# Designing a minibinder for cytochrome c oxidase assembly factor 6 homolog

The target is cytochrome c oxidase assembly factor 6 homolog from Bursaphelenchus.

Target sequence: MSSEVPETSLKTNRKECYRARDEYLNCMDENEGDEKKCRALMVQFKSKCPASWVPHFIRKHEFGKYKNKLVEEGVLSADEKYMGTKKV

Starting binder: QKKKEKKKIKKIKKKIKEIIEKMKQILEEMIEEAGDDPRKYEFYKKLSEYLDFILIEVNSIDDPEEIEEIWMEFVTDVVKAFMILAKKKKQ

Co-folded model of the target and the binder:
């Protein structure tokens, strides 16, 4: 009855991609960008996500951290809060 | 049929390019008006650079569903906020 299809555009693949993404990005954040400590998670991230999404998520994450820092420090106005990223 | 689908993909990419170019134009105006605030100046320049990468990503994709997913991942609240700011700036 259930027709789950394990492809990159399907919901099952999306969830596994997002989990692998978050595990990698959290590892990098916790280890101050030390790629050696997060190498296995990068392999999983690349294997679970479409190739075009890997650099997209990395860039979004890094820009989002930078923007959030500027919001916390009062540099950005309310109108600028969502520029370049959507709210999580 | 195949030709029509490629033309539709090209039209979508062109629309996305036009939106990003408008956002970059607004950022250039904000950079020129930033004065001596180096943190805002740097933010606007880095946002413009980030927009360049988004356009590169979109142009590298030939699957219209994947293009839509990347654009929607980026766009929902961000583009609306930019368009509101652009409206105020242009007036």
């Amino acid at each position: 009855m259930s027709s789950e299809v394990p492809e990159t555009s399907l919901k099952t693949n999306r969830k596994e991609c997002y989990r692998a993404r978050d595990e990698y990005l959290n590892c990098m954040d916790e280890n101050e960008g030390d790629e050696k400590k997060c190498r296995a998670l990068m392999v999983q991230f690349k294997s679970k996500c479409p190739a075009s999404w890997v650099p997209h998520f990395i860039r979004k994450h890094e820009f989002g951290k930078y923007k959030n820092k500027l919001v916390e420090e009062g540099v950005l106005s309310a109108d600028e809060k969502y520029m370049g990223t959507k709210k999580v | 049929q195949k030709k029509k689908e490629k033309k539709k993909i090209k039209k979508i990419k062109k629309k996305i390019k036009e939106i990003i170019e408008k956002m970059k134009q607004i950022l250039e105006e904000m950079i020129e008006e930033a004065g001596d605030d180096p943190r805002k100046y740097e933010f606007y320049k880095k946002l413009s650079e980030y927009l360049d990468f988004i356009l590169i990503e979109v142009n590298s994709i030939d699957d219209p569903e994947e293009i839509e997913e990347i654009w929607m991942e980026f766009v929902t609240d961000v583009v609306k906020a930019f368009m509101i700011l652009a409206k105020k700036k242009k007036q």

Every structure here is a computed model, and every effect on binding is predicted from those models rather than measured.

## Helix 2 and the target's H56 and R59

The first round makes four substitutions in the binder: Y to R at position 44, L to M at 47, E to K at 57 and F to G at 74. The model expects binding to fall sharply. Binder E57 has a hydrogen bond to the target's H56 and a salt bridge to its R59; lysine gives up both for the target's S52, and the pose shifts. A positive charge probably sits poorly beside R59, though glycine at 74 could also loosen the binder's helix 3.

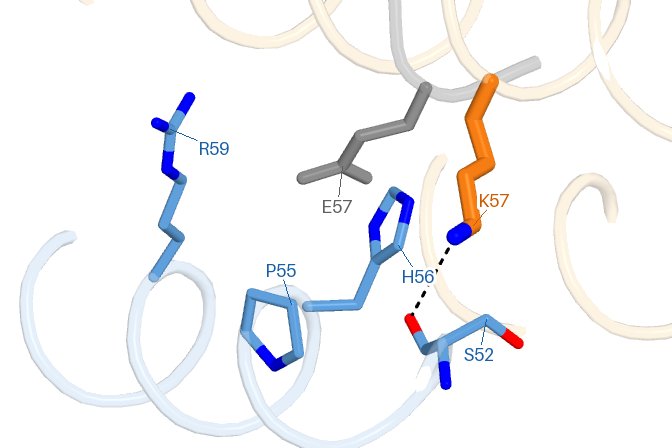
E to K at position 57 near target S52, H56 and R59, with the old side chain gray, the new one orange and the target's residues blue. These views use one predicted model apiece and draw its polar contacts as dashes; the text goes by what most predictions agree on, which may be fewer bonds.

Round 2 tries R to H at position 39, I to E at 54, E to D at 57 and I to M at 61. Relative to the current lead, still the starting design, the predicted interaction is weaker. Binder E54 and D57 both pair with the target's R59, and E54 takes over the hydrogen bond to H56. But histidine at 39 loses the salt bridge to the target's E73, which may outweigh those gains.

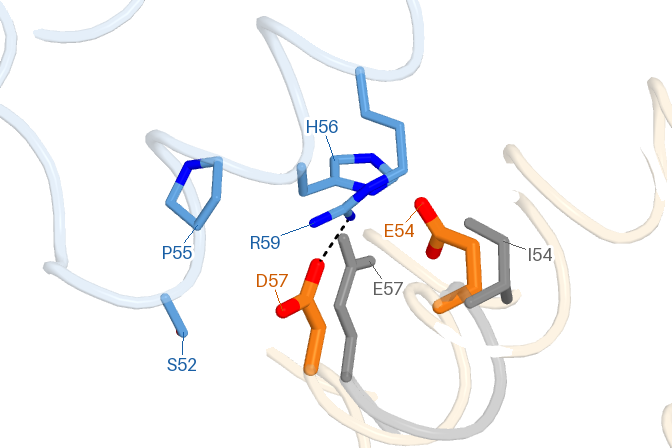
E to D at position 57 and I to E at 54, near target H56 and R59.

Round 3 combines K to M at position 46 with I to Y at 61, which seems to diminish predicted affinity. The methionine touches target F63 as well as Y66, and the tyrosine, in the loop after helix 2, reaches target R14 and W53. However, the binder shifts, pulling its Y50 and F53 off the target's R59. The new contacts appear to come at the expense of existing ones.

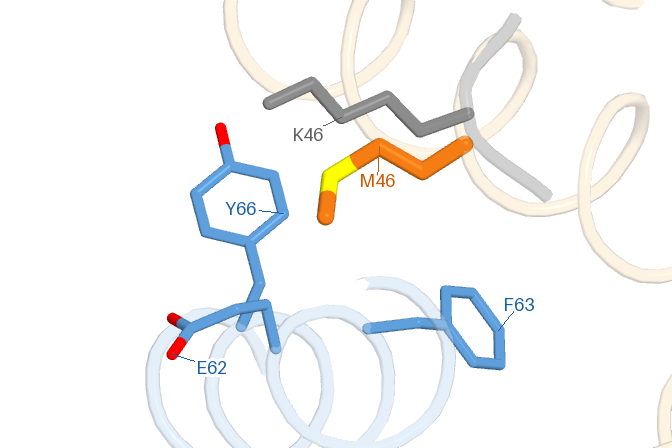
K to M at position 46 near target F63 and Y66, with the old binder superposed on the new pose.

## The aromatic surfaces at target F63 and W53

Round 4 brings K to F at position 40, L to W at 47, Y to V at 50 and F to V at 82. Predicted affinity goes down steeply, and the model cannot place the binder reliably. In the current lead, Y50 lies across the target's R59, K60 and F63, a span valine is unlikely to cover. That is one plausible cause, but there is no trustworthy structure to check it against.

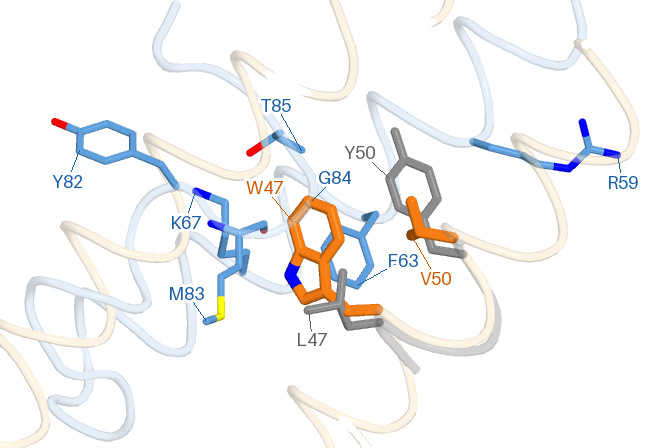
Y to V at position 50 and L to W at 47, overlaid on the earlier pose near target R59, F63 and M83.

For round 5, with K to Q at position 46, E to Q at 66, E to N at 73 and L to I at 85, the model expects a large fall in binding. Again no dependable pose emerges. Two of the substitutions neutralize helix 3 acids: E66, which hydrogen-bonds to the target's W53, and E73, which pairs with its K60. Those charges may help position the helix.

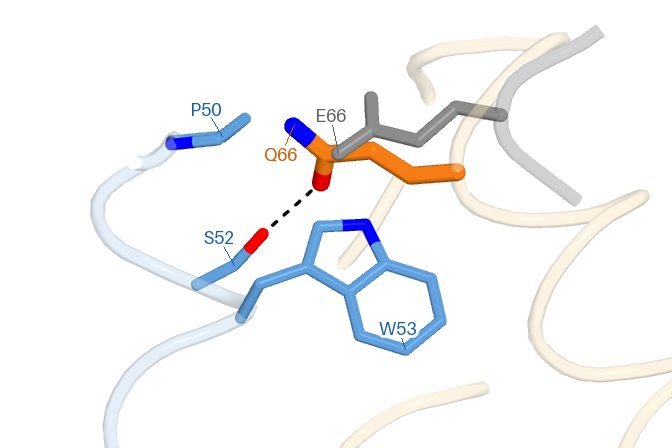
E to Q at position 66 near target P50, S52 and W53.

Round 6 pairs F to Y at position 43 with I to L at 70. The predicted interaction is stronger, and this variant becomes the current lead. Tyrosine stays against the target's F63, K67, L70 and L76 and keeps the backbone hydrogen bond with Y66, while leaving M83. Leucine rests on the target's W53, as isoleucine does. The contacts don't explain the gain, and neither substitution can claim it alone.

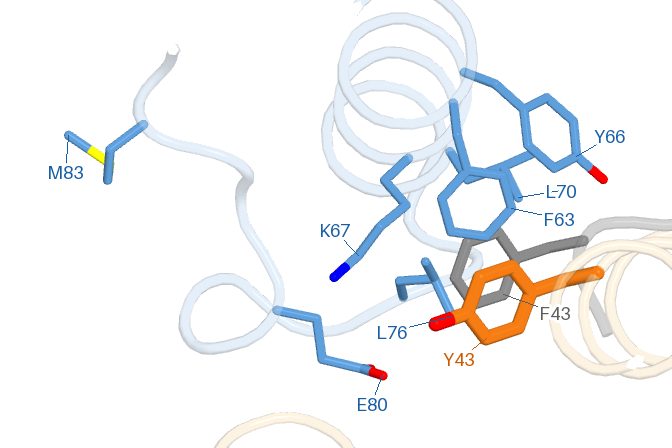
F to Y at position 43 among target F63, Y66, K67, L70 and L76.

In round 7, Y to R at position 50 and E to D at 66 seem to diminish predicted affinity greatly. Aspartate keeps the hydrogen bond to target W53 and adds bonds to S9 and the backbone of L10. Arginine, though, retains only the target's F63, losing R59 and K60. I suspect the arginine, since it puts a positive charge where a neutral ring lay against basic side chains.

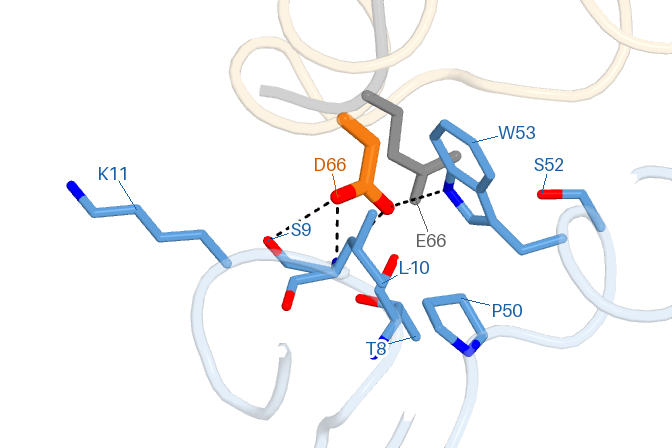
E to D at position 66 near target S9, L10 and W53.

Round 8 makes L to F at position 47, E to T at 57, E to D at 66 and D to E at 77. Predicted affinity goes up, and all four are carried forward in the current lead. Binder F47 offers a ring to the target's F63, T57 touches H56 without glutamate's hydrogen bond, and E77 preserves the salt bridge to K60. Binder D66 again engages target S9, L10 and W53, and the neighboring binder D63 now meets S9. The credit cannot be divided, but aspartate at 66 is evidently tolerated, which strengthens the case against arginine at 50.

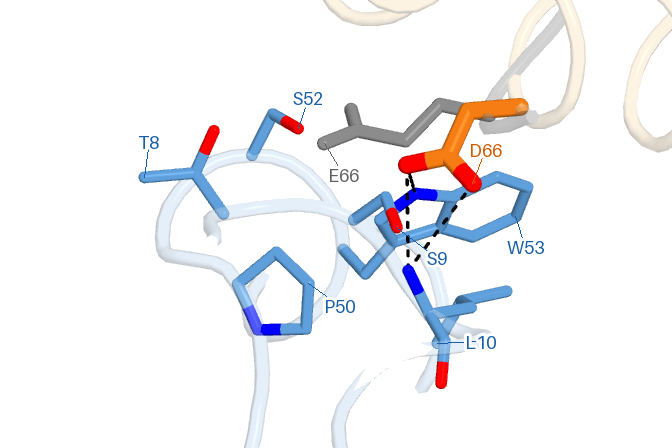
E to D at position 66 beside target T8, S9, L10 and W53.

## From target K67 across to K11

With D to E at position 52 and A to E at 81 in round 9, the model expects binding to fall. Neither acid at 52 makes lasting contact with the target. Binder E81 gains a salt bridge to target K67, but binder K40 leaves target V75 and binder K88 no longer rests against S77. The new ion pair apparently does not repay those losses.

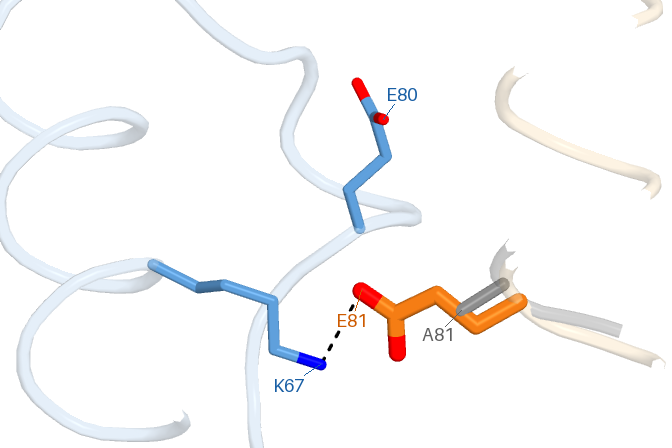
A to E at position 81 near target K67 and E80.

Round 10 tries Y to F at position 43, Y to F at 50, I to L at 56 and D to E at 66. The predicted interaction is much weaker than the current lead's. Both rings keep their neighbors, although position 43 loses its backbone hydrogen bond with target Y66. The starting phenylalanine makes that bond, so it does not need the hydroxyl. The clearest difference is that binder E66 abandons the target's S9 and L10, suggesting that the shorter acid fits there better.

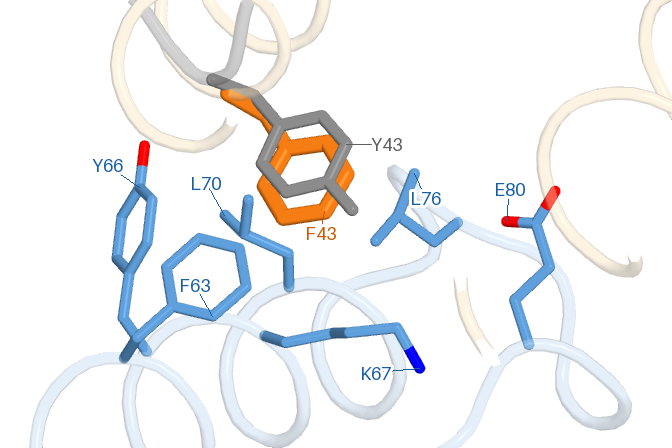
Y to F at position 43 among target F63, Y66, K67, L70 and L76.

In round 11, S to A at position 60 and E to D at 65 seem to leave predicted affinity about intact, and the current lead stays. Alanine, like serine, only grazes the target's S52, and aspartate keeps the salt bridge to its K11. An acid of either length appears to serve at 65.

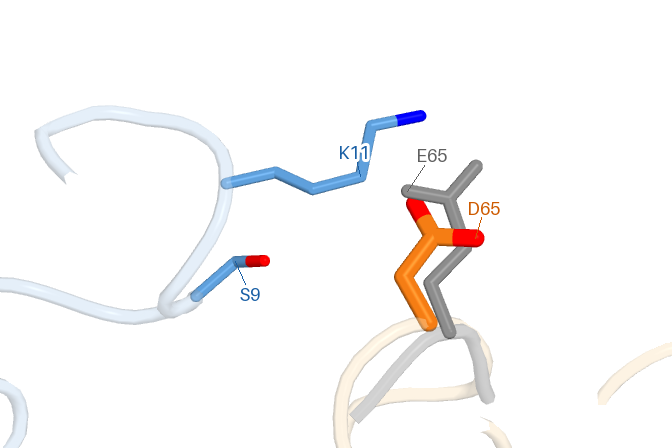
E to D at position 65 near target S9 and K11.

## Helix 3 and the target's K60 and R14

Round 12 introduces K to R at position 40, D to N at 63, E to M at 73 and K to R at 88. Predicted affinity goes down sharply. Binder E73 hydrogen-bonds to target H56 and pairs with K60, whereas methionine merely brushes them. Binder R88 keeps the salt bridge to target D79 but loses the hydrogen bond to S77, and the contacts at 40 and 63 fade. All four sites give something up, so the cost may be shared.

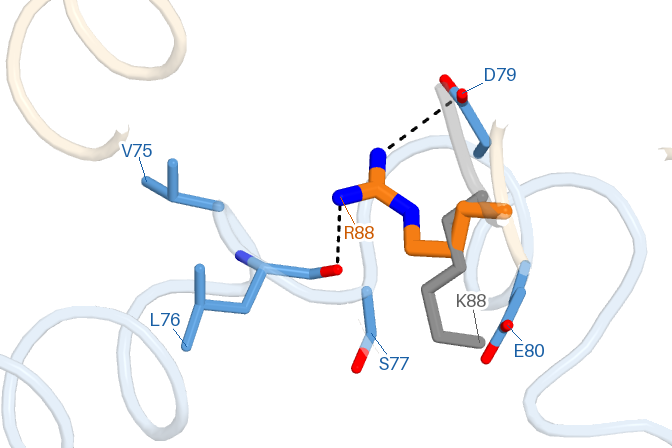
K to R at position 88 near target S77, D79 and E80.

For round 13, Y to F at position 50 with E to Y at 77, the model expects binding to fall a long way. The binder docks differently: its F50 moves toward target Y66, K67 and L70, and its Y77 meets K67, with the salt bridge to K60 gone. Since F50 holds its place in round 10, replacing the acid is the likelier trigger.

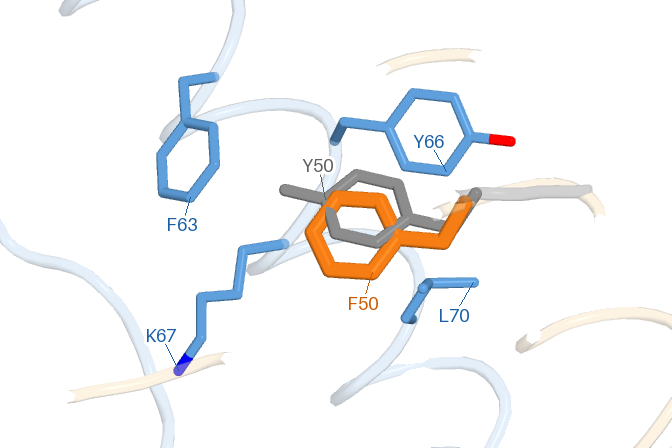
Y to F at position 50 near target F63, Y66, K67 and L70, with the old binder superposed on the new pose.

Round 14 makes R to N at position 39, T to Y at 57, D to L at 66 and E to Y at 69. The predicted interaction is far weaker than the current lead's. Binder L66 and Y69 both lean on target W53, but the pose shifts and the acids' bonds to target L10, W53, R14 and Y18 vanish. Binder N39 also lets go of the target's E73. Nonpolar contact seems a poor replacement for these directional interactions.

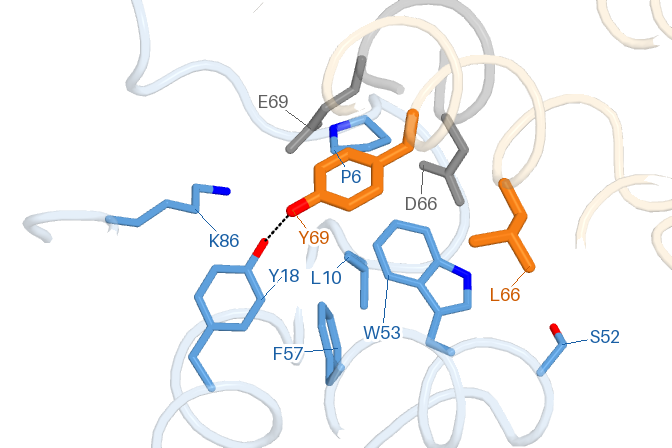
E to Y at position 69 and D to L at 66, near target L10, Y18, S52 and W53.

Round 15 combines F to Y at position 47, D to N at 63, E to M at 73 and K to R at 88, which seems to diminish predicted affinity severely. Binder Y47 adds target M83, and M73 now settles against target W53 and F57, yet it makes no bond to H56 or K60. Three substitutions are shared with round 12, so the trouble probably lies among them.

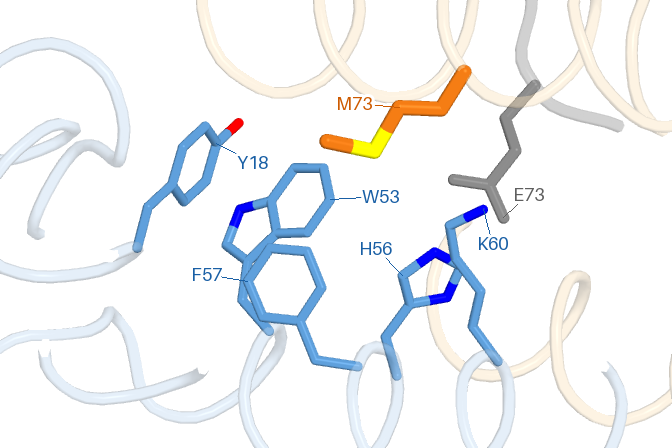
E to M at position 73 near target W53, H56, F57 and K60.

Round 16 tries K to R at position 40, F to S at 53, E to M at 73 and K to Q at 88. Predicted affinity again goes down steeply. Binder R40 gains a hydrogen bond to the backbone of target V75, and S53 still touches R59. But M73 contacts only the target's V88, and Q88 loses the bonds to target S77 and D79. Both 73 and 88 have changed in every methionine variant, so their effects remain entangled.

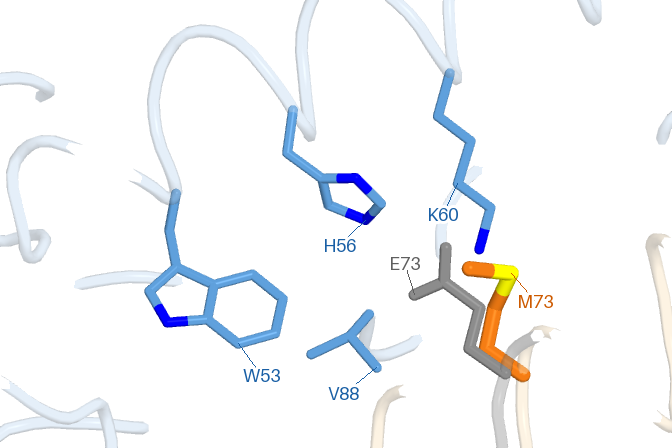
E to M at position 73 with target W53, H56, K60 and V88.

With F to M at position 47, F to M at 53, E to Y at 69 and I to Q at 84 in round 17, the model expects a large fall in binding. The methionines and glutamine keep their predecessors' partners. Binder Y69 nestles against target Y18, W53 and F57, but forfeits the salt bridge to R14, while binder D63, E65 and D66 lose contacts with target S9 and K11. The ring may be displacing that end of the helix.

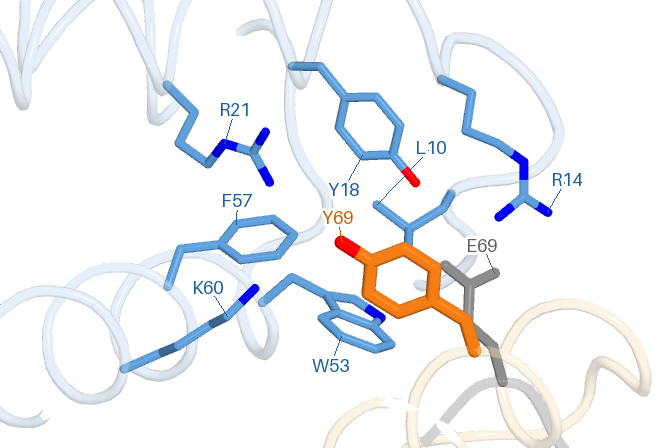
E to Y at position 69 near target R14, Y18, W53 and F57.

Round 18 makes F to L at position 53, L to I at 70, E to A at 73 and E to K at 77. The predicted interaction is much weaker, and the model finds no convincing placement. Both binder acids that pair with the target's K60 are gone, one replaced by a positive charge, so unfavorable electrostatics is a reasonable guess.

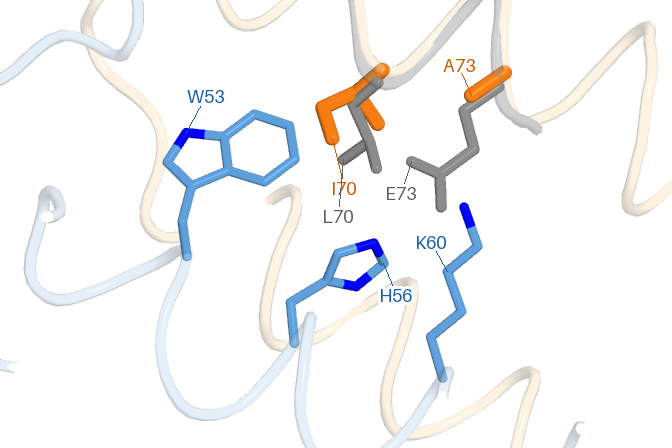
E to A at position 73 and L to I at 70, overlaid on the earlier pose near target W53, H56 and K60.

## The whole interface

The best design is the one from round 8, with a confidently modelled interface and far stronger predicted binding than the start. It carries Y43 and L70 from round 6, and F47, T57, D66 and E77 from round 8.

Final binder: QKKKEKKKIKKIKKKIKEIIEKMKQILEEMIEEAGDDPRKYEYYKKFSEYLDFILITVNSIDDPEDIEELWMEFVTEVVKAFMILAKKKKQ

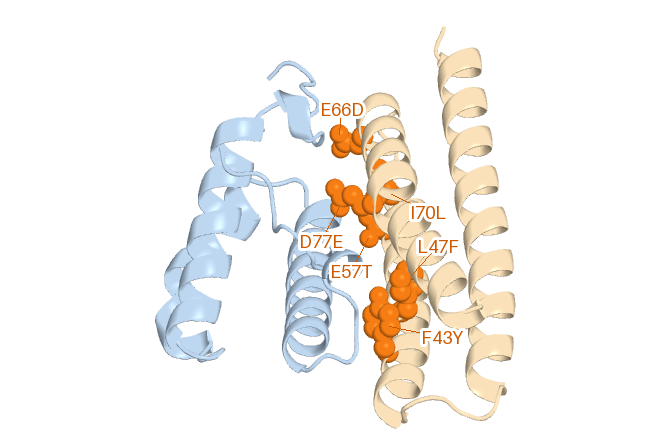
The final complex, with the target pale blue, the binder pale orange and side chains that differ from the start as orange spheres.

Because substitutions always come in groups, each preference is an inference. On the binder's helix 2, the predictions favor aromatic side chains around the target's F63: tyrosine at 43, phenylalanine at 47 and tyrosine at 50, which also covers target R59 and K60. Binder R39 supplies a salt bridge to the target's E73.

On helix 3 they favor acids facing the target's basic and polar groups: either acid at 65 for K11, aspartate at 66 for the L10 backbone and W53, glutamate at 69 for R14 and Y18, and glutamates at 73 and 77 for K60. Binder L70 gives a nonpolar contact with target W53, and binder K88 ties the far end to target S77 and D79.

The predictions argue against positive charges at binder positions 50, 57 and 77, against shrinking the side chain at 50, and above all against trading the helix 3 acids for neutral or hydrophobic residues, even when the replacement finds new contacts.